Mutations in a minibinder designed against a gamma-butyrobetaine hydroxylase-like domain

The target is a bacterial gamma-butyrobetaine hydroxylase-like N-terminal domain-containing protein.

Target sequence: MFWDKLKPSTNEPKPISVDLSPTFAIQVTWDDWATSRVPAAKLRLECPCAACVDEWTGARLIDPTRISPDVRPVGMEPVGNYAVQIRWSDGHETGLYSWRQLRTYVEG

Starting binder sequence: SMTLEELIREYRRDARGYRRNARRSPRAAILVMEDMLYYREKARELGGDSPEARELMREIERELEDVYEIYEELVREHERRQ

In silico complex, binder last:
Amino acid sequence: MFWDKLKPSTNEPKPISVDLSPTFAIQVTWDDWATSRVPAAKLRLECPCAACVDEWTGARLIDPTRISPDVRPVGMEPVGNYAVQIRWSDGHETGLYSWRQLRTYVEG
Amino acid sequence: SMTLEELIREYRRDARGYRRNARRSPRAAILVMEDMLYYREKARELGGDSPEARELMREIERELEDVYEIYEELVREHERRQ
């Protein structure tokens, strides 16, 4: 079956807290006590939705000069055990950010 | 640790949104299928060959087929637009 090539979603360290901050957009604390911190504008530019990324080529469809440096998250909702939906101050809300993606922002 | 009964309840709660979320994009459909694979693996771990574990795994397999059909339709729509 197609899905036999996929990896189960929760073999990674689990998130234990998520903080929204205007100055440090998203901070995730993981159950191995690592911390992801990602500036709001950076995360917005890396939105994985189909309006922002061509899912077949991986090309960014977003022009970075069109994103305000002041863009901020205005809301977050968990989706299952695998992702969070983020609503942005520019009205963008189609982004579904996997915990796998958010883990890539751990500073090391 | 989690019981099989707790896992079944958790799965059915999350599954209510699977098809809606899968329709967001092919990537979203992949994430949904990966979540279902977690539940299938846990069902096997917690319940082995018990009737309850087998029933949950069949339920998951049916939903995997449904979500895969959504994924495939999204892929075909993209290919037609090329």

All structures and binding effects described here are computed predictions that only experiments could confirm.

Trial 1. P to A at position 26, in binder helix 2, is strongly favored by the calculation. Proline rests against target E55 and W56, whereas alanine keeps the W56 contact and hydrogen bonds to E55 through its backbone. Unlike proline, alanine has an amide hydrogen to donate, which may explain the gain. This design becomes the baseline.

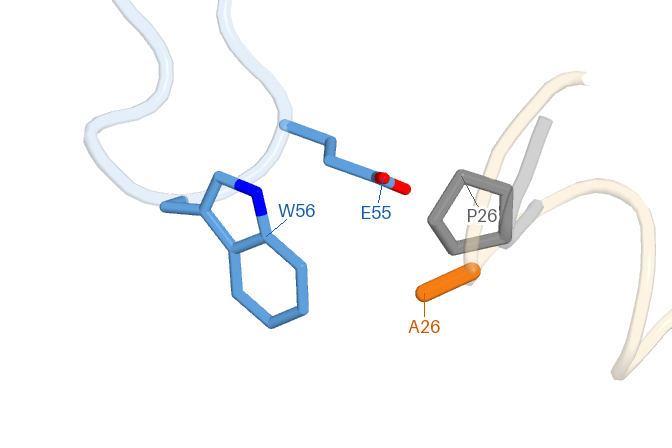
P to A at position 26 beside target E55 and W56, with the old side chain gray, the new one orange and target residues blue. Each close-up shows one of several predicted models, with close polar atoms joined by dashes; the text counts only contacts that most of the models share.

Trial 2. The calculation favors M to I at position 36 combined with K to L at position 42, both in helix 2. Neither position touches the target consistently before or after, although binder D35 gains a hydrogen bond to target N81. The benefit may be indirect and cannot be assigned to either mutation alone. Both are carried forward.

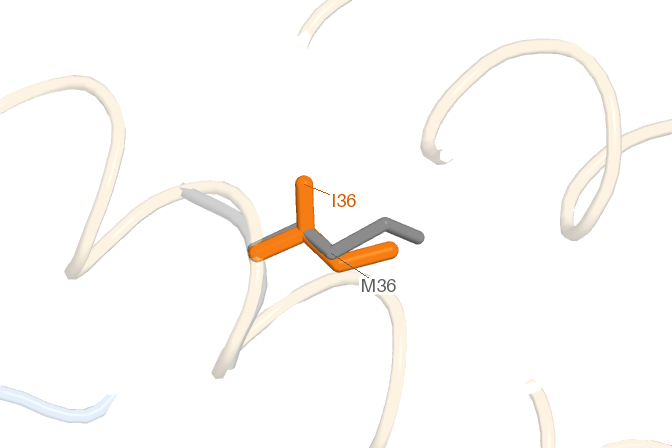
M to I at position 36, with no target residue near enough to draw.

Trial 3. R to L at position 24, in helix 1, is strongly disfavored. Leucine preserves arginine's contact with target L96 but loses its hydrogen bond to the backbone of target T94. The positive charge goes too, so this trial cannot tell which loss matters.

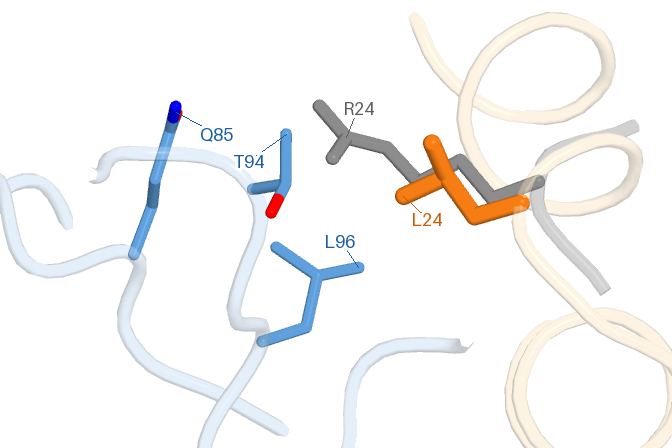
R to L at position 24, with target Q85, T94 and L96.

Trial 4. Changing D to V at position 35, in helix 2, is strongly disfavored by the calculation. Aspartate hydrogen bonds to target S9 and N81, including the N81 backbone, and lies against Y82. Valine retains only the Y82 contact, probably leaving these polar loop groups without a suitable partner.

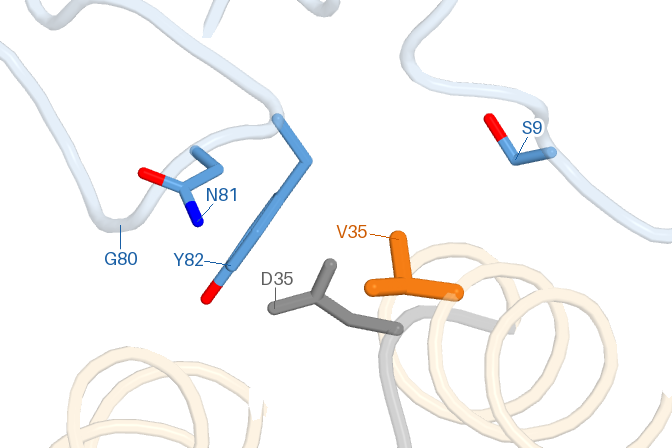
D to V at position 35, with target S9, G80, N81 and Y82.

Trial 5. Y to G at position 38, in helix 2, gives a strongly disfavored design. Tyrosine covers target S9, T10 and N81, while glycine only grazes the target loop from P8 to T10. Binder L42 now reaches T10, but the lost ring and glycine's poor helix-forming tendency likely outweigh this.

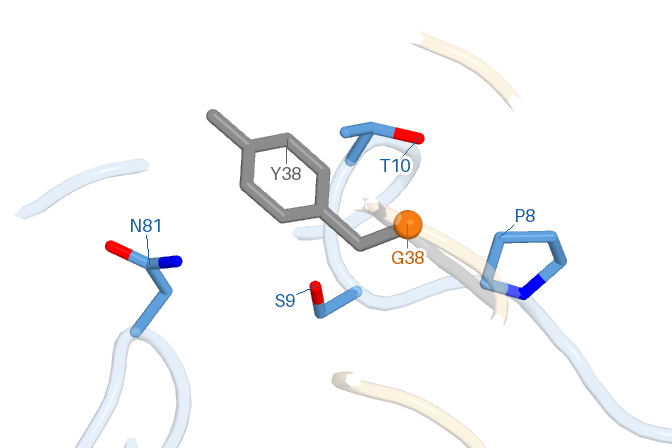
Y to G at position 38, with target P8, S9, T10 and N81.

Trial 6. A to T at position 26 is strongly disfavored. Threonine keeps alanine's contacts and adds both packing and another hydrogen bond with target E55, so its contacts do not explain the result. Its branched side chain may fit poorly at the start of the helix.

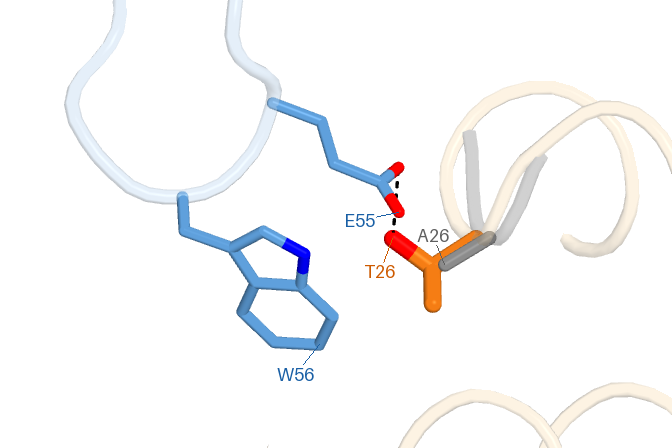
A to T at position 26, with target E55 and W56.

Trial 7. With D to S at position 14, in helix 1, the design is strongly disfavored. Aspartate sits against target G80 and hydrogen bonds to the N81 backbone, but the shorter serine hardly reaches this loop. Binder D35 also loses its hydrogen bonds to N81, suggesting that the two aspartates support a shared polar network.

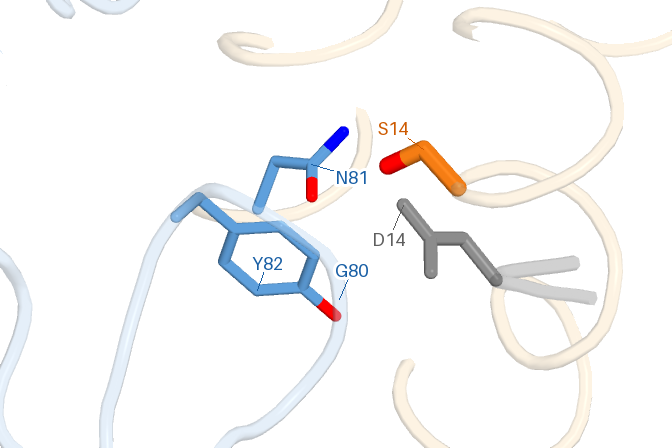
D to S at position 14, with target G80, N81 and Y82.

Trial 8. L to V at position 64, in helix 3, is disfavored by the calculation. Leucine meets the ring of target W3, whereas valine makes no lasting target contact. Binder L37 also leaves W3, while binder M33 and Y71 gain contact with it. That rearrangement apparently cannot replace leucine's reach.

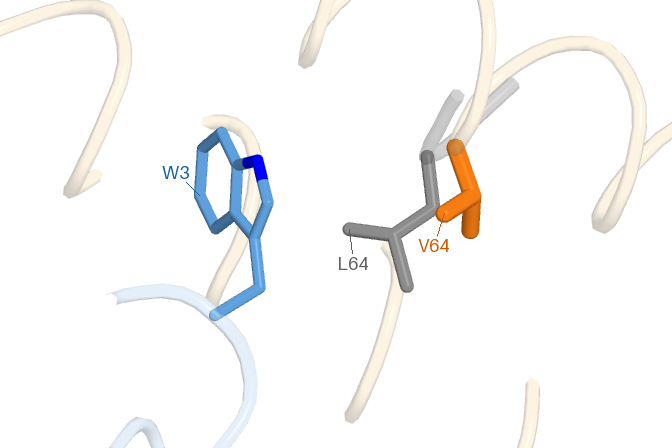
L to V at position 64, with target W3.

Trial 9. Together, R to K at position 24 and V to P at position 32 are strongly disfavored. Lysine loses the hydrogen bond to target T94 and only brushes A50 and L96. Proline touches target Y82 as valine does, but may distort helix 2, where binder D35 loses a hydrogen bond to target N81. This trial alone cannot separate the two effects.

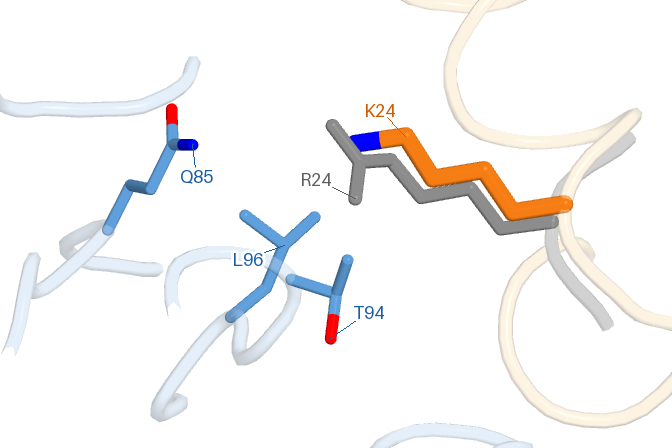
R to K at position 24, with target Q85, T94 and L96.

Trial 10. On its own, R to K at position 24 is neither favored nor disfavored, and the baseline keeps arginine. Lysine again gives up the bond to target T94 and close packing with L96, so neither seems essential. This implicates proline in trial 9, and suggests that leucine's drawback in trial 3 is its lack of charge or polarity.

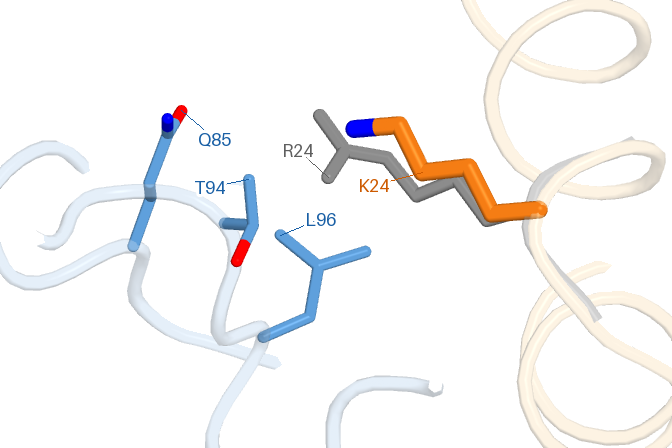
R to K at position 24, shown near target Q85, T94 and L96.

Trial 11. A to L at position 28, in helix 2, is favored by the calculation. Alanine has no stable target contact, but leucine reaches target L96, taking over that contact from binder R24. Binder N21 also gains a hydrogen bond to target Y82. The hydrophobic pairing of the leucines plausibly accounts for the improvement, and the mutation joins the baseline.

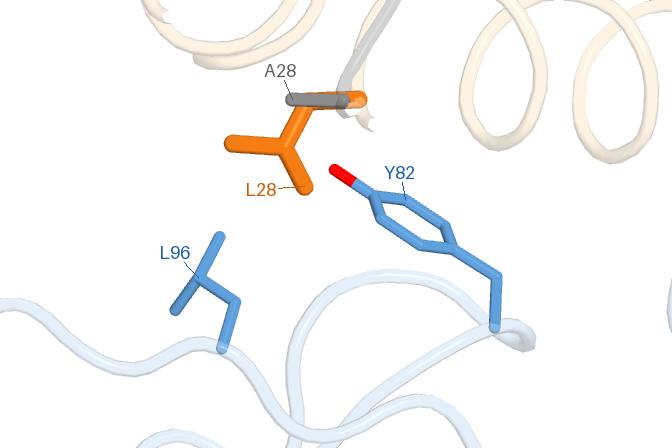
A to L at position 28, with target Y82 and L96.

Trial 12. Combining R to Y at position 24 with E to Y at position 34, in helix 2, is strongly disfavored. Binder Y24 loses the bond to target T94 and finds no regular partner. Binder Y34 lies along target L6, K7 and P8, but lacks glutamate's salt bridge to R100 and backbone-to-backbone hydrogen bond with S9. Either mutation could contribute.

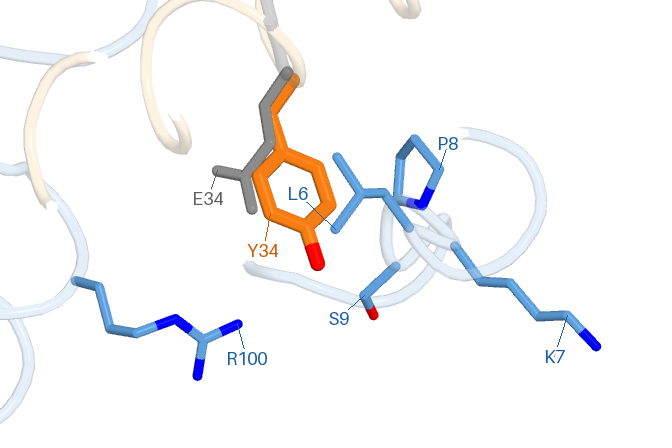
E to Y at position 34, with target L6, K7, P8, S9 and R100.

Trial 13. Lengthening D to E at position 35 is disfavored. Glutamate keeps the charge and bonds to the backbones of target N81 and Y82, but loses the bonds to S9 and the N81 side chain. Binder D14 also loses a bond to N81. Taken with valine's result, this suggests that both polarity and length matter here.

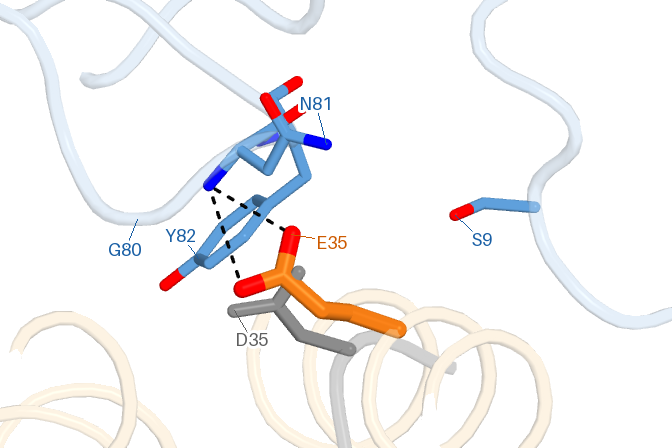
D to E at position 35, with target S9, G80, N81 and Y82.

Trial 14. L to V at position 31, in helix 2, and L to R at position 74, in helix 3, are strongly disfavored as a pair. Valine retains contact with target Y82 but loses S98. Where L74 only skims target W56, arginine packs against it and forms a salt bridge with E55. Meanwhile binder R27 loses its contact with target P48 and its backbone bond to E55. Reduced packing, disturbance around R27, or both could be responsible.

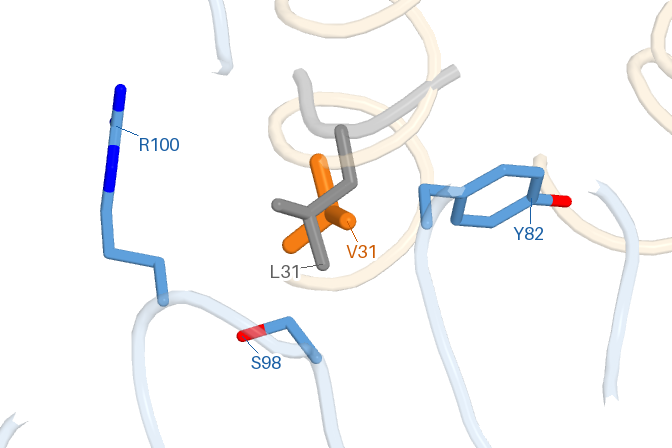
L to V at position 31, with target Y82, S98 and R100.

Trial 15. E to F at position 34 is disfavored by the calculation. Like tyrosine, phenylalanine contacts target L6, K7 and P8 while forfeiting the R100 salt bridge and S9 backbone bond. Aromatic packing thus appears a poor substitute for these polar interactions. The larger penalty in trial 12 may come from position 24, although the different rings leave this uncertain.

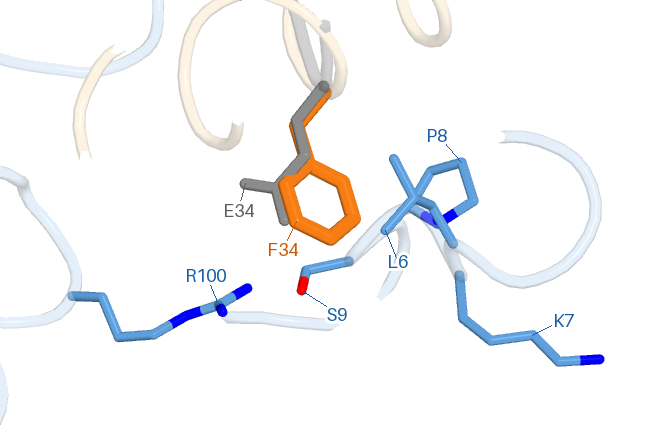
E to F at position 34, with target L6, K7, P8, S9 and R100.

Trial 16. For R to Q at position 81, near the end of helix 3, the calculation shows essentially no preference. Neither residue engages the target persistently, which fits the neutral result. The baseline is unchanged.

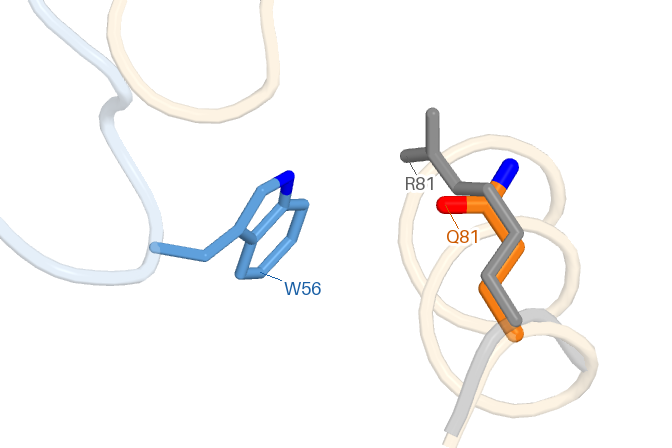
R to Q at position 81, with target W56.

Trial 17. I to V at position 30, in helix 2, is about neutral and is not adopted. Isoleucine touches target F2 and L6, and valine only L6. The loss may be tolerated because binder M33, Y68 and Y71 still surround F2.

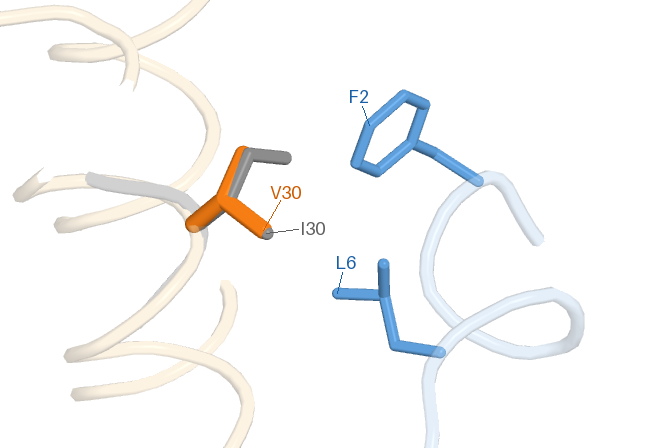
I to V at position 30, with target F2 and L6.

The best design overall is the baseline from trial 11, which the calculation strongly favors over the start. It carries P to A at position 26, A to L at position 28, M to I at position 36 and K to L at position 42, and its interface is predicted with confidence.

Final binder sequence: SMTLEELIREYRRDARGYRRNARRSARLAILVMEDILYYRELARELGGDSPEARELMREIERELEDVYEIYEELVREHERRQ

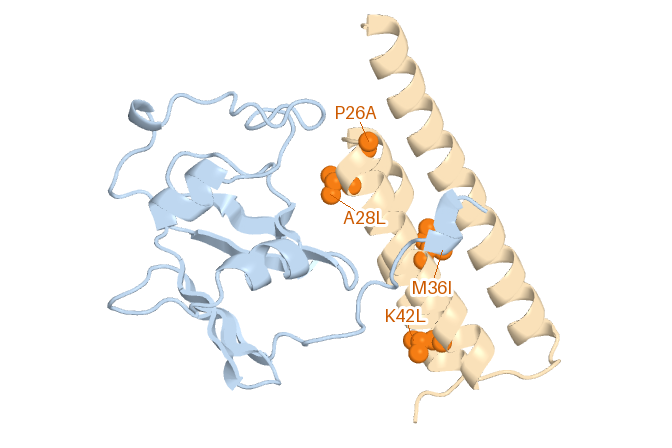
The final complex, with the target pale blue, the binder pale orange and side chains that differ from the start as orange spheres.

The predictions favor an interface carried mainly by binder helix 2, with precise polar contacts. They prefer aspartates at binder positions 14 and 35 around target N81, glutamate at 34 facing target S9 and R100, and arginine or lysine at 24. For packing, they favor a small alanine at 26 beside target E55 and W56, leucine at 28 against target L96, tyrosine at 38 over target T10 and N81, and leucine at 64 reaching target W3. Keeping binder L31, V32, I36 and L42 is supported only by paired mutations, while positions 30 and 81 tolerate the substitutions tried.

The predictions argue against replacing or resizing those acidic residues, putting leucine at 24, shrinking 38 or 64, using proline or threonine at 26 and, probably, placing proline within helix 2.